The target, the tRNA-binding arm domain-containing protein of a Coprobacillaceae valyl-tRNA synthetase (possibly one domain of it), had the sequence: MNIDVKKILDQAKDSYDRYFKDAPKLPENHGQDVVFDKEKMKEIINKKVNQLEGHVNNLNTLKKELEGESATVLNNTFPKDKEEYTKTTVNQMLKDYEEERKRIDDLEKKLDEIKK

The starting design, a 74-residue minibinder, had the sequence: MSLKERLKREGLEDLAQGLGERDRRIRAAIERLLEIADSPEERRIAERVAVKAEGFMRIQIEIDEAFRRALLAA

Backbone model:
């Protein structure tokens, strides 16, 4: 039924707080010491990029619904100012994805510079 | 400073800054959507956005953690 938005926001806050408070430190014991494998690391990153792309596809679907291509989706009960704010929010998240793809490309280039 | 240390610092710096700014903006937008939601349908829309935002941020963190682990292992 309804998704618990507070729980979702709390999970995002935990991820954010963990990353910023612990960013200079990496957990040394959460994974075994492994031999660096550039190819395996690229595979892991690519799988996560595919998951990210799935979220972007869902946002594009929501964007099309909000753009009024089907009035039945919103049942004509969604106030116009709230609809516009939601569209703006979704559009900004899509732009954030484009920026993240560029950052991932840069990170992969840096990974390729590491000799193994 | 070694090449390895420069790559570690650059990777950590880029990730921390970008993720922090994006997370604050997205969280504020979602909290606002939830605040202004007055009907079950409006709440449903806010929930769809929140789910995507959380997944988006989580995967970004996981990617950057994988990259940092690669830099430290090299």
């Amino acid at each position: 039924m309804n998704i618990d938005v507070k729980k979702i926001l709390d999970q995002a806050k935990d991820s954010y707080d963990r990353y910023f408070k612990d960013a200079p430190k990496l957990p040394e014991n959460h994974g075994q010491d492994v031999v660096f494998d550039k190819e395996k690391m690229k595979e892991i990153i690519n799988k996560k990029v595919n998951q990210l792309e799935g979220h972007v596809n869902n946002l594009n679907t929501l964007k099309k619904e909000l753009e009024g291509e089907s009035a039945t989706v919103l049942n004509n009960t969604f106030p116009k100012d709230k609809e516009e704010y939601t569209k703006t929010t979704v559009n900004q998240m899509l732009k954030d994805y484009e920026e993240e793809r560029k950052r991932i490309d840069d990170l992969e280039k840096k990974l390729d510079e590491i000799k193994k | 400073m070694s090449l390895k240390e420069r790559l570690k610092r650059e990777g950590l710096e880029d990730l921390a800054q970008g993720l922090g700014e994006r997370d604050r903006r997205i969280r504020a937008a979602i909290e606002r959507l939830l605040e202004i939601a007055d009907s079950p349908e409006e709440r449903r829309i806010a929930e769809r956005v929140a789910v995507k935002a959380e997944g988006f941020m989580r995967i970004q963190i996981e990617i950057d953690e994988a990259f940092r682990r690669a830099l430290l292992a090299a």

The site was mostly helical, with nonpolar target residues such as M41, L52, M93, L107 and L111 lying among charged ones such as K48, K82, D96 and R103. The binder met it with two helices. All structures and binding effects were computed rather than measured. Each variant was compared with the parent sequence, the best design up to that point, and substitutions always refer to the binder.

L15→F enlarged a helix 1 leucine that grazed target R103. The variant ranked worse than the parent sequence. It could not be placed confidently on the target, so no contacts explained the loss.

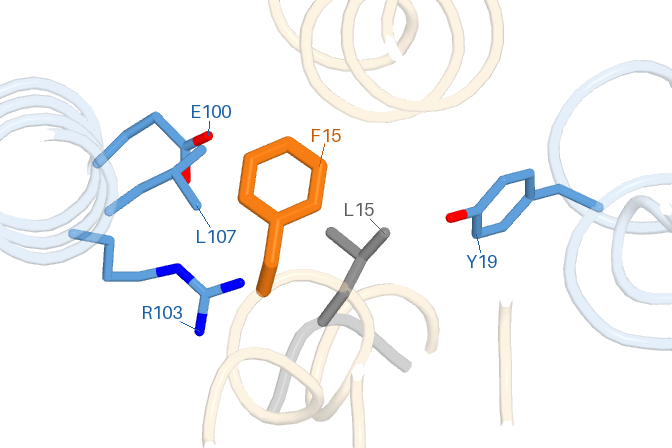
L15→F near target Y19, E100, R103 and L107, with the old side chain gray, the new one orange and target residues blue. The close-ups each come from a single predicted structure, whose polar contacts are dashed; some don't hold up in repeat predictions, and the text doesn't count them.

I45→N replaced a helix 2 isoleucine that rested against target L74. Predicted affinity was lower. No reliable complex emerged, but a polar amide may be poorly suited to this nonpolar patch.

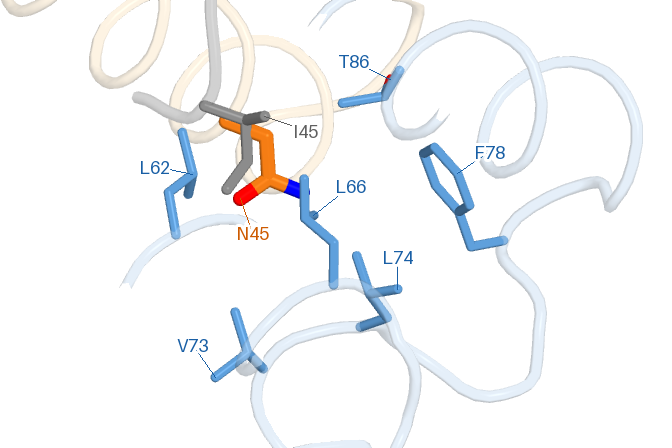
I45→N among target L62, L66, L74 and F78.

A16→R, R27→E, R48→K and F67→I were combined. A16 had touched target F20, R27 target L9 and K13, R48 target L62 and E65, and F67 target L107 and L111. The variant scored below the parent sequence. Its placement was uncertain, and no single substitution could be blamed.

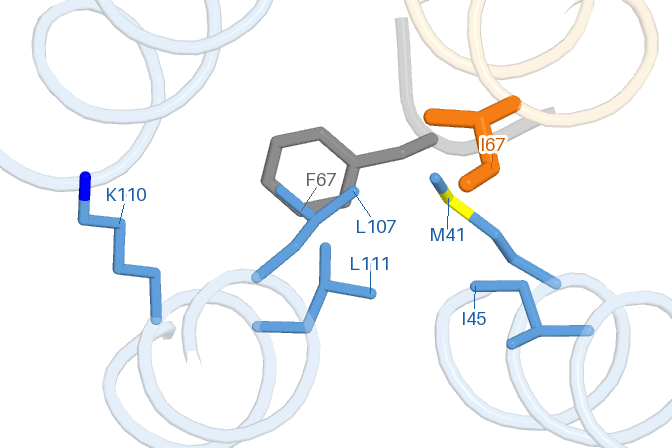
F67→I beside target M41, I45, L107 and L111.

E10→D, E47→D, F56→D and L72→F came together. E10 had paired with target K110, E47 had touched target V5, F56 had lain against target L52, D96 and Y97, and L72 had brushed target L26. Binding was predicted to be far weaker. No dependable structure resulted, although trading an aromatic ring for a carboxylate beside target D96 could both remove packing and add repulsion.

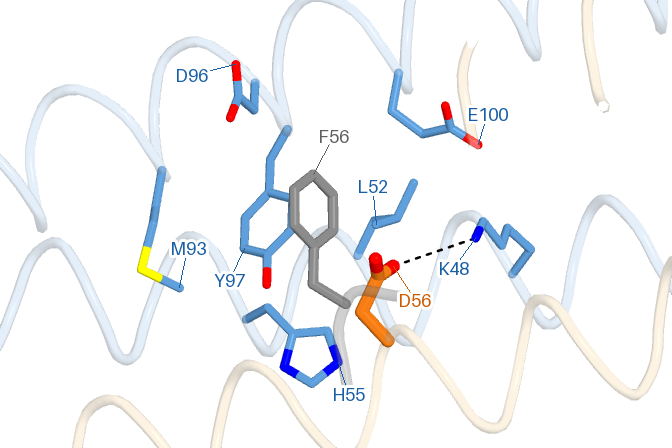
F56→D among target L52, M93, D96 and Y97.

V51→Y put an aromatic ring where valine had contacted target I3. The ranking was essentially unchanged, and valine was retained. The tyrosine reached target I8 as well as I3, while binder A74 lost target I114.

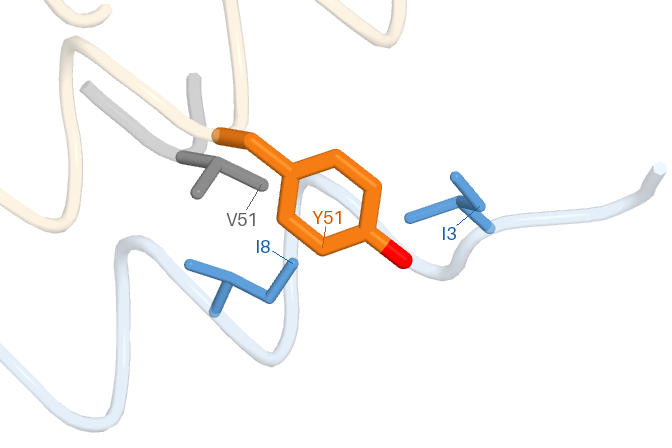
V51→Y beside target I3 and I8.

G20→R, R22→A, R43→K and I59→K were introduced jointly. G20 had skimmed target F20, R22 had formed salt bridges with target D96, E99 and E100, R43 had lacked a steady partner, and I59 had leaned on target K48, Q51 and L52. The variant was far inferior by the score. Its binding mode was unresolved; lost salt bridges and a new positive charge near target K48 were both plausible causes.

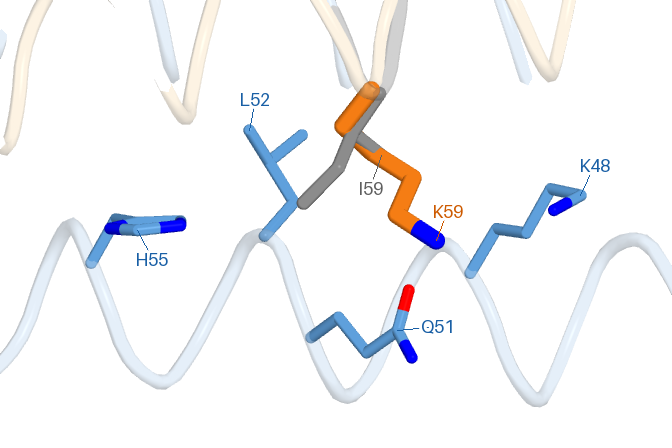
I59→K near target K48, Q51, L52 and H55, with the variant overlaid on the earlier pose.

R27→N was paired with A70→L. R27 had hydrogen-bonded to the backbone of target L9 and touched target K13, while A70 had met target F36 and M41. This variant was predicted to bind much more tightly and became the parent sequence. N27 kept only marginal contact, whereas L70 nestled against target K38, M41 and L111, and binder R69 gained target F36. Leucine probably filled nonpolar space that alanine had left open, although neither substitution was tested alone.

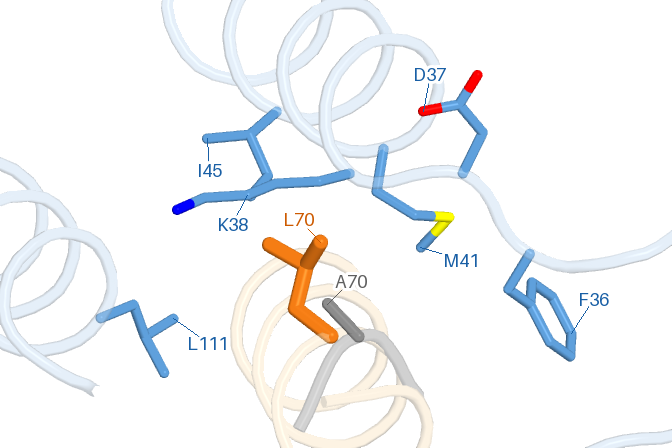
A70→L among target F36, K38, M41 and L111.

A29→H, I61→F, E62→Q and R69→L followed. A29 had lightly touched target Y85 and T89, I61 had contacted target Y16, E62 had paired with target K48, and R69 had stretched across target L26, P27, F36 and M41. The variant ranked far worse. With no trustworthy model of the complex, the cause remained open.

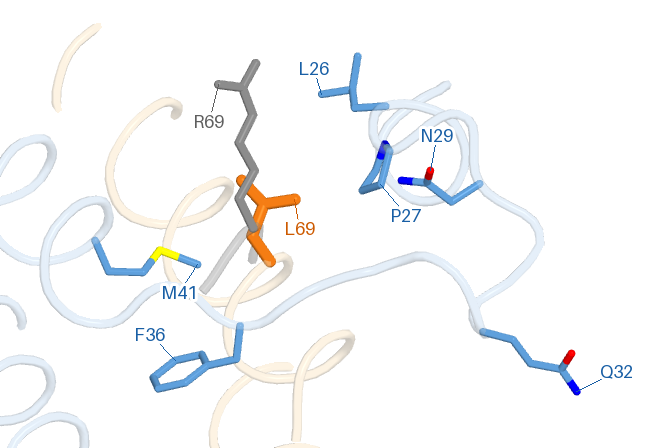
R69→L near target L26, P27, F36 and M41.

Q60→H and I63→K altered a glutamine hydrogen-bonded to target Y16 and an isoleucine seated against target K48 and I104. Predicted affinity was much lower. H60 had no steady partner, K63 met target Y19 instead, and binder D64 lost its salt bridge to target R103. The lysine's charge was probably unwelcome between a target lysine and a nonpolar side chain.

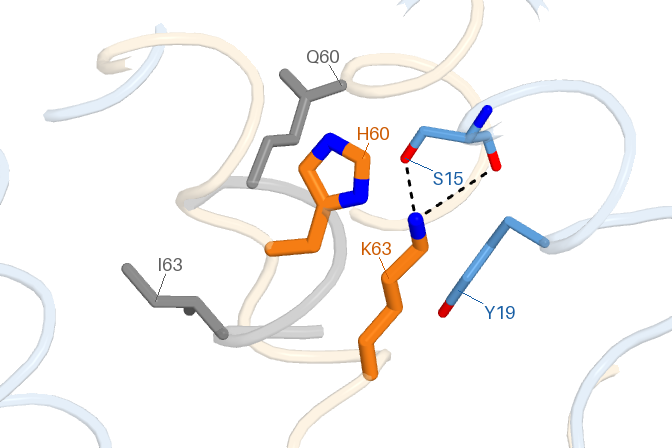
I63→K and Q60→H with target S15 and Y19, the old binder overlaid on the new pose.

F67→I was then made alone, replacing a ring surrounded by target I45, I104, L107, E108 and L111. The variant scored far below the parent sequence. The isoleucine reached only target M41 and L107, suggesting that hydrophobicity was insufficient and that this pocket needed the size and shape of the ring.

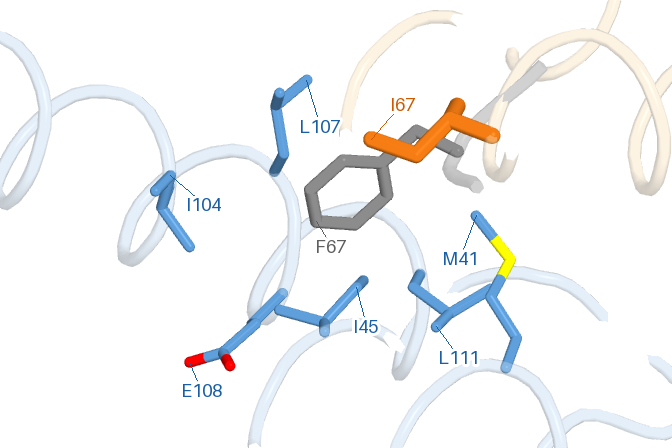
F67→I among target M41, I45, I104, L107, E108 and L111.

L19→W, R32→W, E47→Q and R48→Y spanned both helices. L19 had contacted target K13 and Y16, R32 target Y85, E47 target N2 and V5, and R48 target L62 and E65. The variant was predicted to bind far more weakly. The aromatic side chains found no new partners, Q47 lost the hydrogen bond to the backbone of target N2, and Y48 lost the salt bridge to target E65. The added bulk apparently did not repay these polar losses.

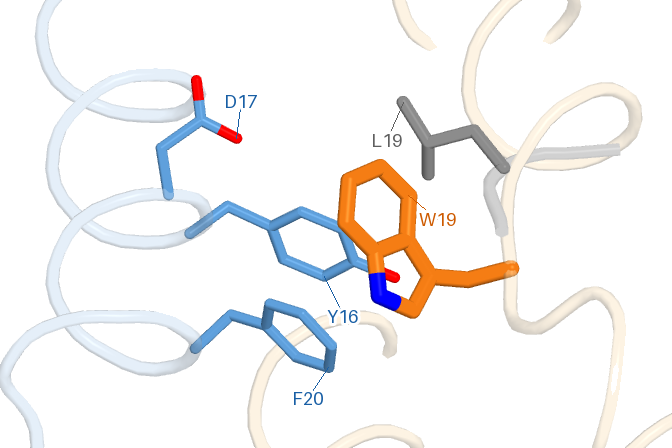
L19→W near target Y16, D17 and F20, the old binder overlaid on the new pose.

R25→I and L33→S changed an arginine that touched target Q92 and paired with target D96, and a leucine that covered target Y85, T86 and T89. The pair was markedly inferior by the score. No confident structure was obtained, but the loss of a salt bridge and of nonpolar packing could each have contributed.

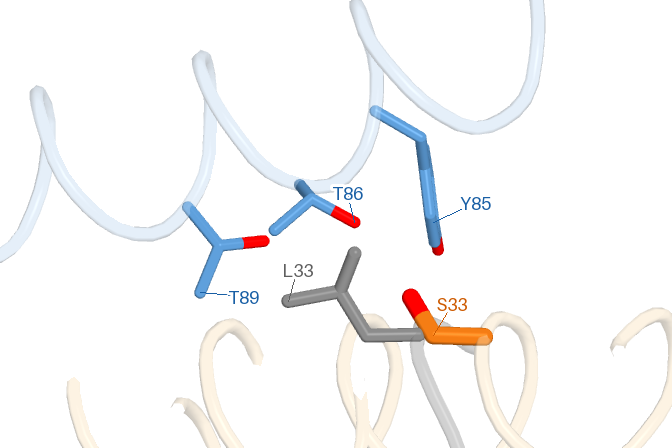
L33→S beside target Y85, T86 and T89.

K52→N shortened a lysine that lay along target H55, N58 and L59 and bonded to target Y97 through its backbone. Predicted affinity was higher, and the substitution was carried forward. N52 kept that bond and added hydrogen bonds to target Y97 and the backbone of target H55, while the start of binder helix 1 gained target F20. A compact, neutral amide seemed to fit this partly polar site better than a long cation.

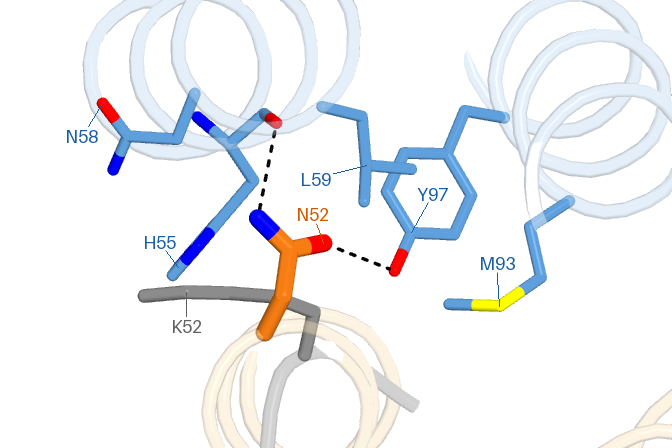
K52→N among target H55, N58, L59 and Y97.

E41→L replaced a glutamate with no persistent target contact in the parent sequence. The variant scored about level and was not adopted. L41 touched target N76 and F78, but these loop contacts may have been too peripheral to matter.

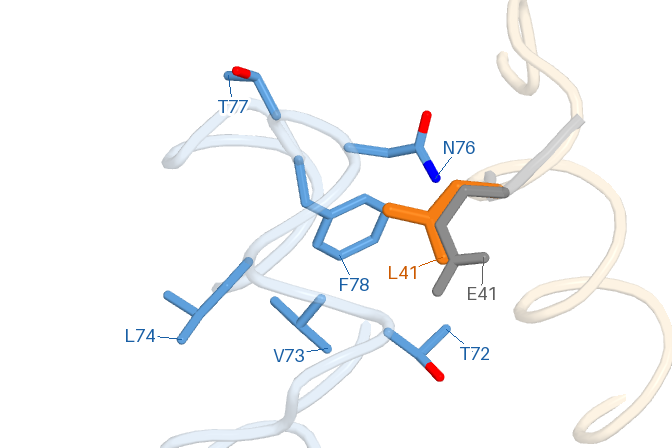
E41→L near target L74, N76, T77 and F78.

G11→I, Q60→T, I61→K and L71→V were applied together. The backbone of G11 had bonded to target K110, Q60 had touched target E100, I61 target A12, and L71, faintly, target I114. The variant ranked better and became the parent sequence. I11 settled against target L107, K110 and L111, T60 added target L52, K61 had no steady partner, and V71 grazed target L111. The binder shifted, and the start of helix 1 left target F20 for target K110, E113 and I114. Nonpolar packing by I11 was a likely contributor, though its effect was not isolated.

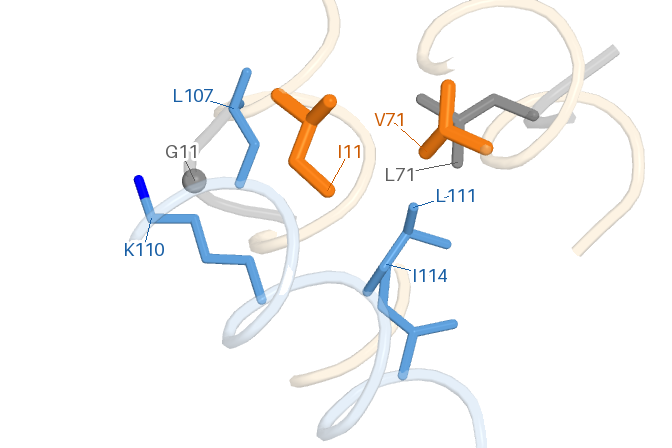
G11→I and L71→V with target L107, K110, L111 and I114, the old binder overlaid on the new pose.

I11→Y, L15→H, R25→M and F67→V were combined next. I11 and F67 had both pressed on the patch around target L107 and L111, L15 had brushed target R103 and L107, and R25 had engaged target Q92 and D96. Predicted affinity was far lower. In a shifted pose, Y11 kept only target L107, V67 reached only target M41 and L107, and M25 lost contact, although H15 bonded to target R103. The result was consistent with the earlier cost of shrinking F67.

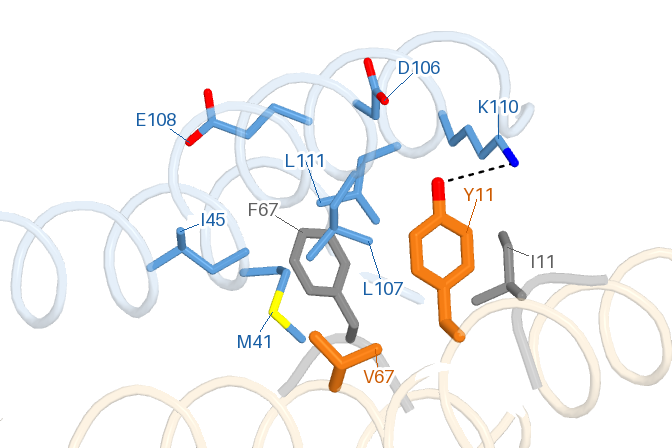
F67→V and I11→Y near target M41, I45, L107, K110 and L111.

L19→G, I45→A, G55→A and R58→E formed another variant. I45 had rested on target L62 and F78, L19 had skimmed target E100 and R103, G55 had grazed target H55, and R58 had lacked a stable contact. Predicted affinity was about the same, and the parent sequence stayed. A45 still touched target F78 and A55 met target H55, while G19 and E58 had no steady partners. Binder position 45 thus appeared to tolerate a small nonpolar residue, at least in this combination.

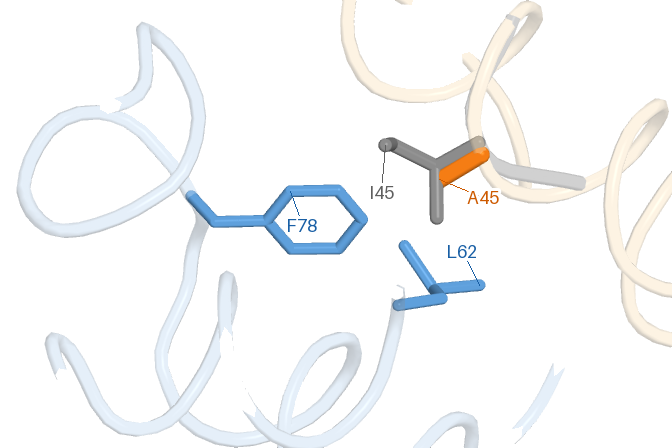
I45→A beside target L62 and F78, the old binder overlaid on the new pose.

L33→K, E42→D, F56→R and D64→H were made at once. L33 had covered target Y85, T86 and T89, and F56 target L52, M93, D96 and Y97; E42 and D64 had formed salt bridges with target K82 and R103, respectively. The variant ranked far worse. K33 exchanged packing for hydrogen bonds to target K82 and T86, and R56 retained only target Y97. D42 kept its salt bridge, while H64 bonded to target E100 instead. The new polar contacts probably could not replace the lost hydrophobic packing.

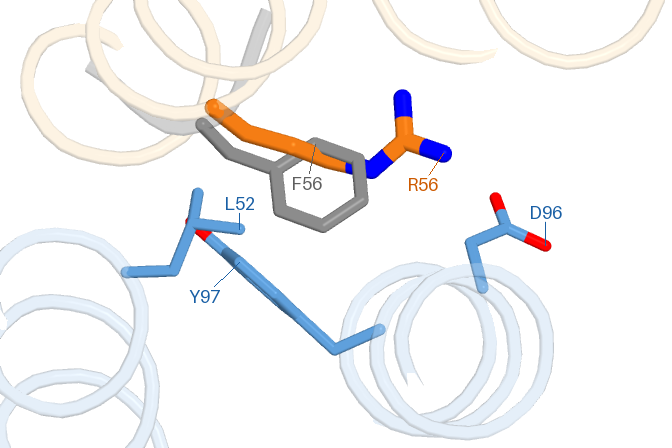
F56→R near target L52, D96 and Y97, the old binder overlaid on the new pose.

R44→A, I45→A, G55→L and E62→L all lay in helix 2. R44 had made no lasting contact, I45 had touched target L62 and F78, G55 had brushed target H55, and E62 had paired with target K48. The variant scored below the parent sequence. A44 remained unengaged, A45 met target L74 and F78, and L55 reached target Y16, Y19, F20 and H55, but L62 gave up the salt bridge. That loss, or crowding by L55, may have outweighed the added packing.

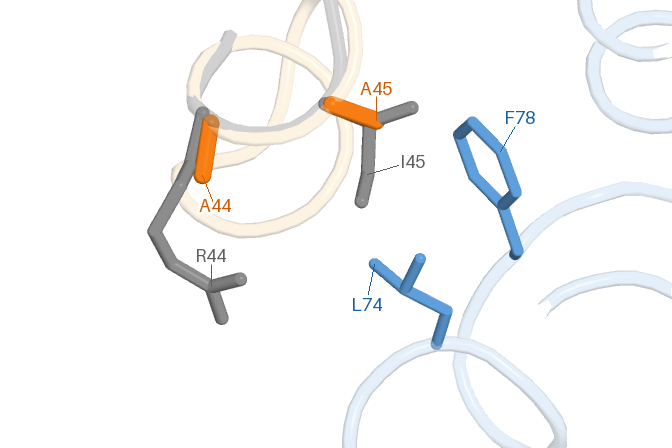
I45→A and R44→A with target L74 and F78, the old binder overlaid on the new pose.

The best design overall carried G11→I, R27→N, K52→N, Q60→T, I61→K, A70→L and L71→V. It ranked far better than the start, had a confidently predicted interface, and read: MSLKERLKREILEDLAQGLGERDRRINAAIERLLEIADSPEERRIAERVAVNAEGFMRITKEIDEAFRRLVLAA

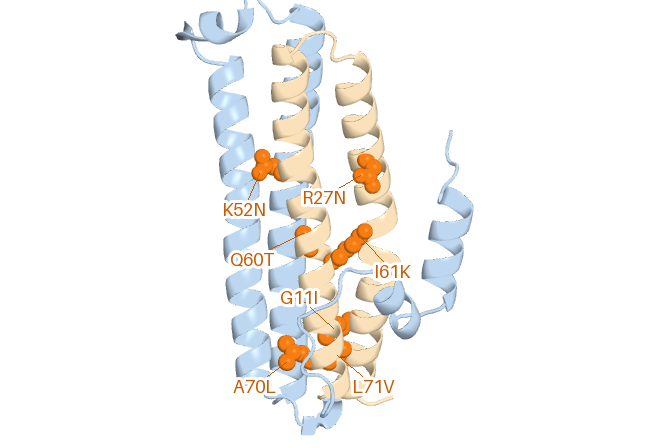
The final complex, with the target pale blue, the binder pale orange and side chains that differ from the start as orange spheres.

The predictions favored a binder that filled the nonpolar surface around target M41, L107 and L111, using phenylalanine at position 67 and, on the evidence of combined substitutions, leucine at 70 and isoleucine at 11. Binder L33, F56, I59 and I63 extended the hydrophobic packing along the target helices, and asparagine was preferred to lysine at 52, beside target H55. Salt bridges flanked this core, including those from binder R25, R48, E62 and D64 to target D96, E65, K48 and R103, respectively. The predictions disfavored smaller side chains at binder position 67, asparagine at 45 and phenylalanine at 15, as well as combinations that put charge at 33, 56, 59 or 63 or removed those salt bridges. Extra packing from positions 41 and 51 brought no predicted gain.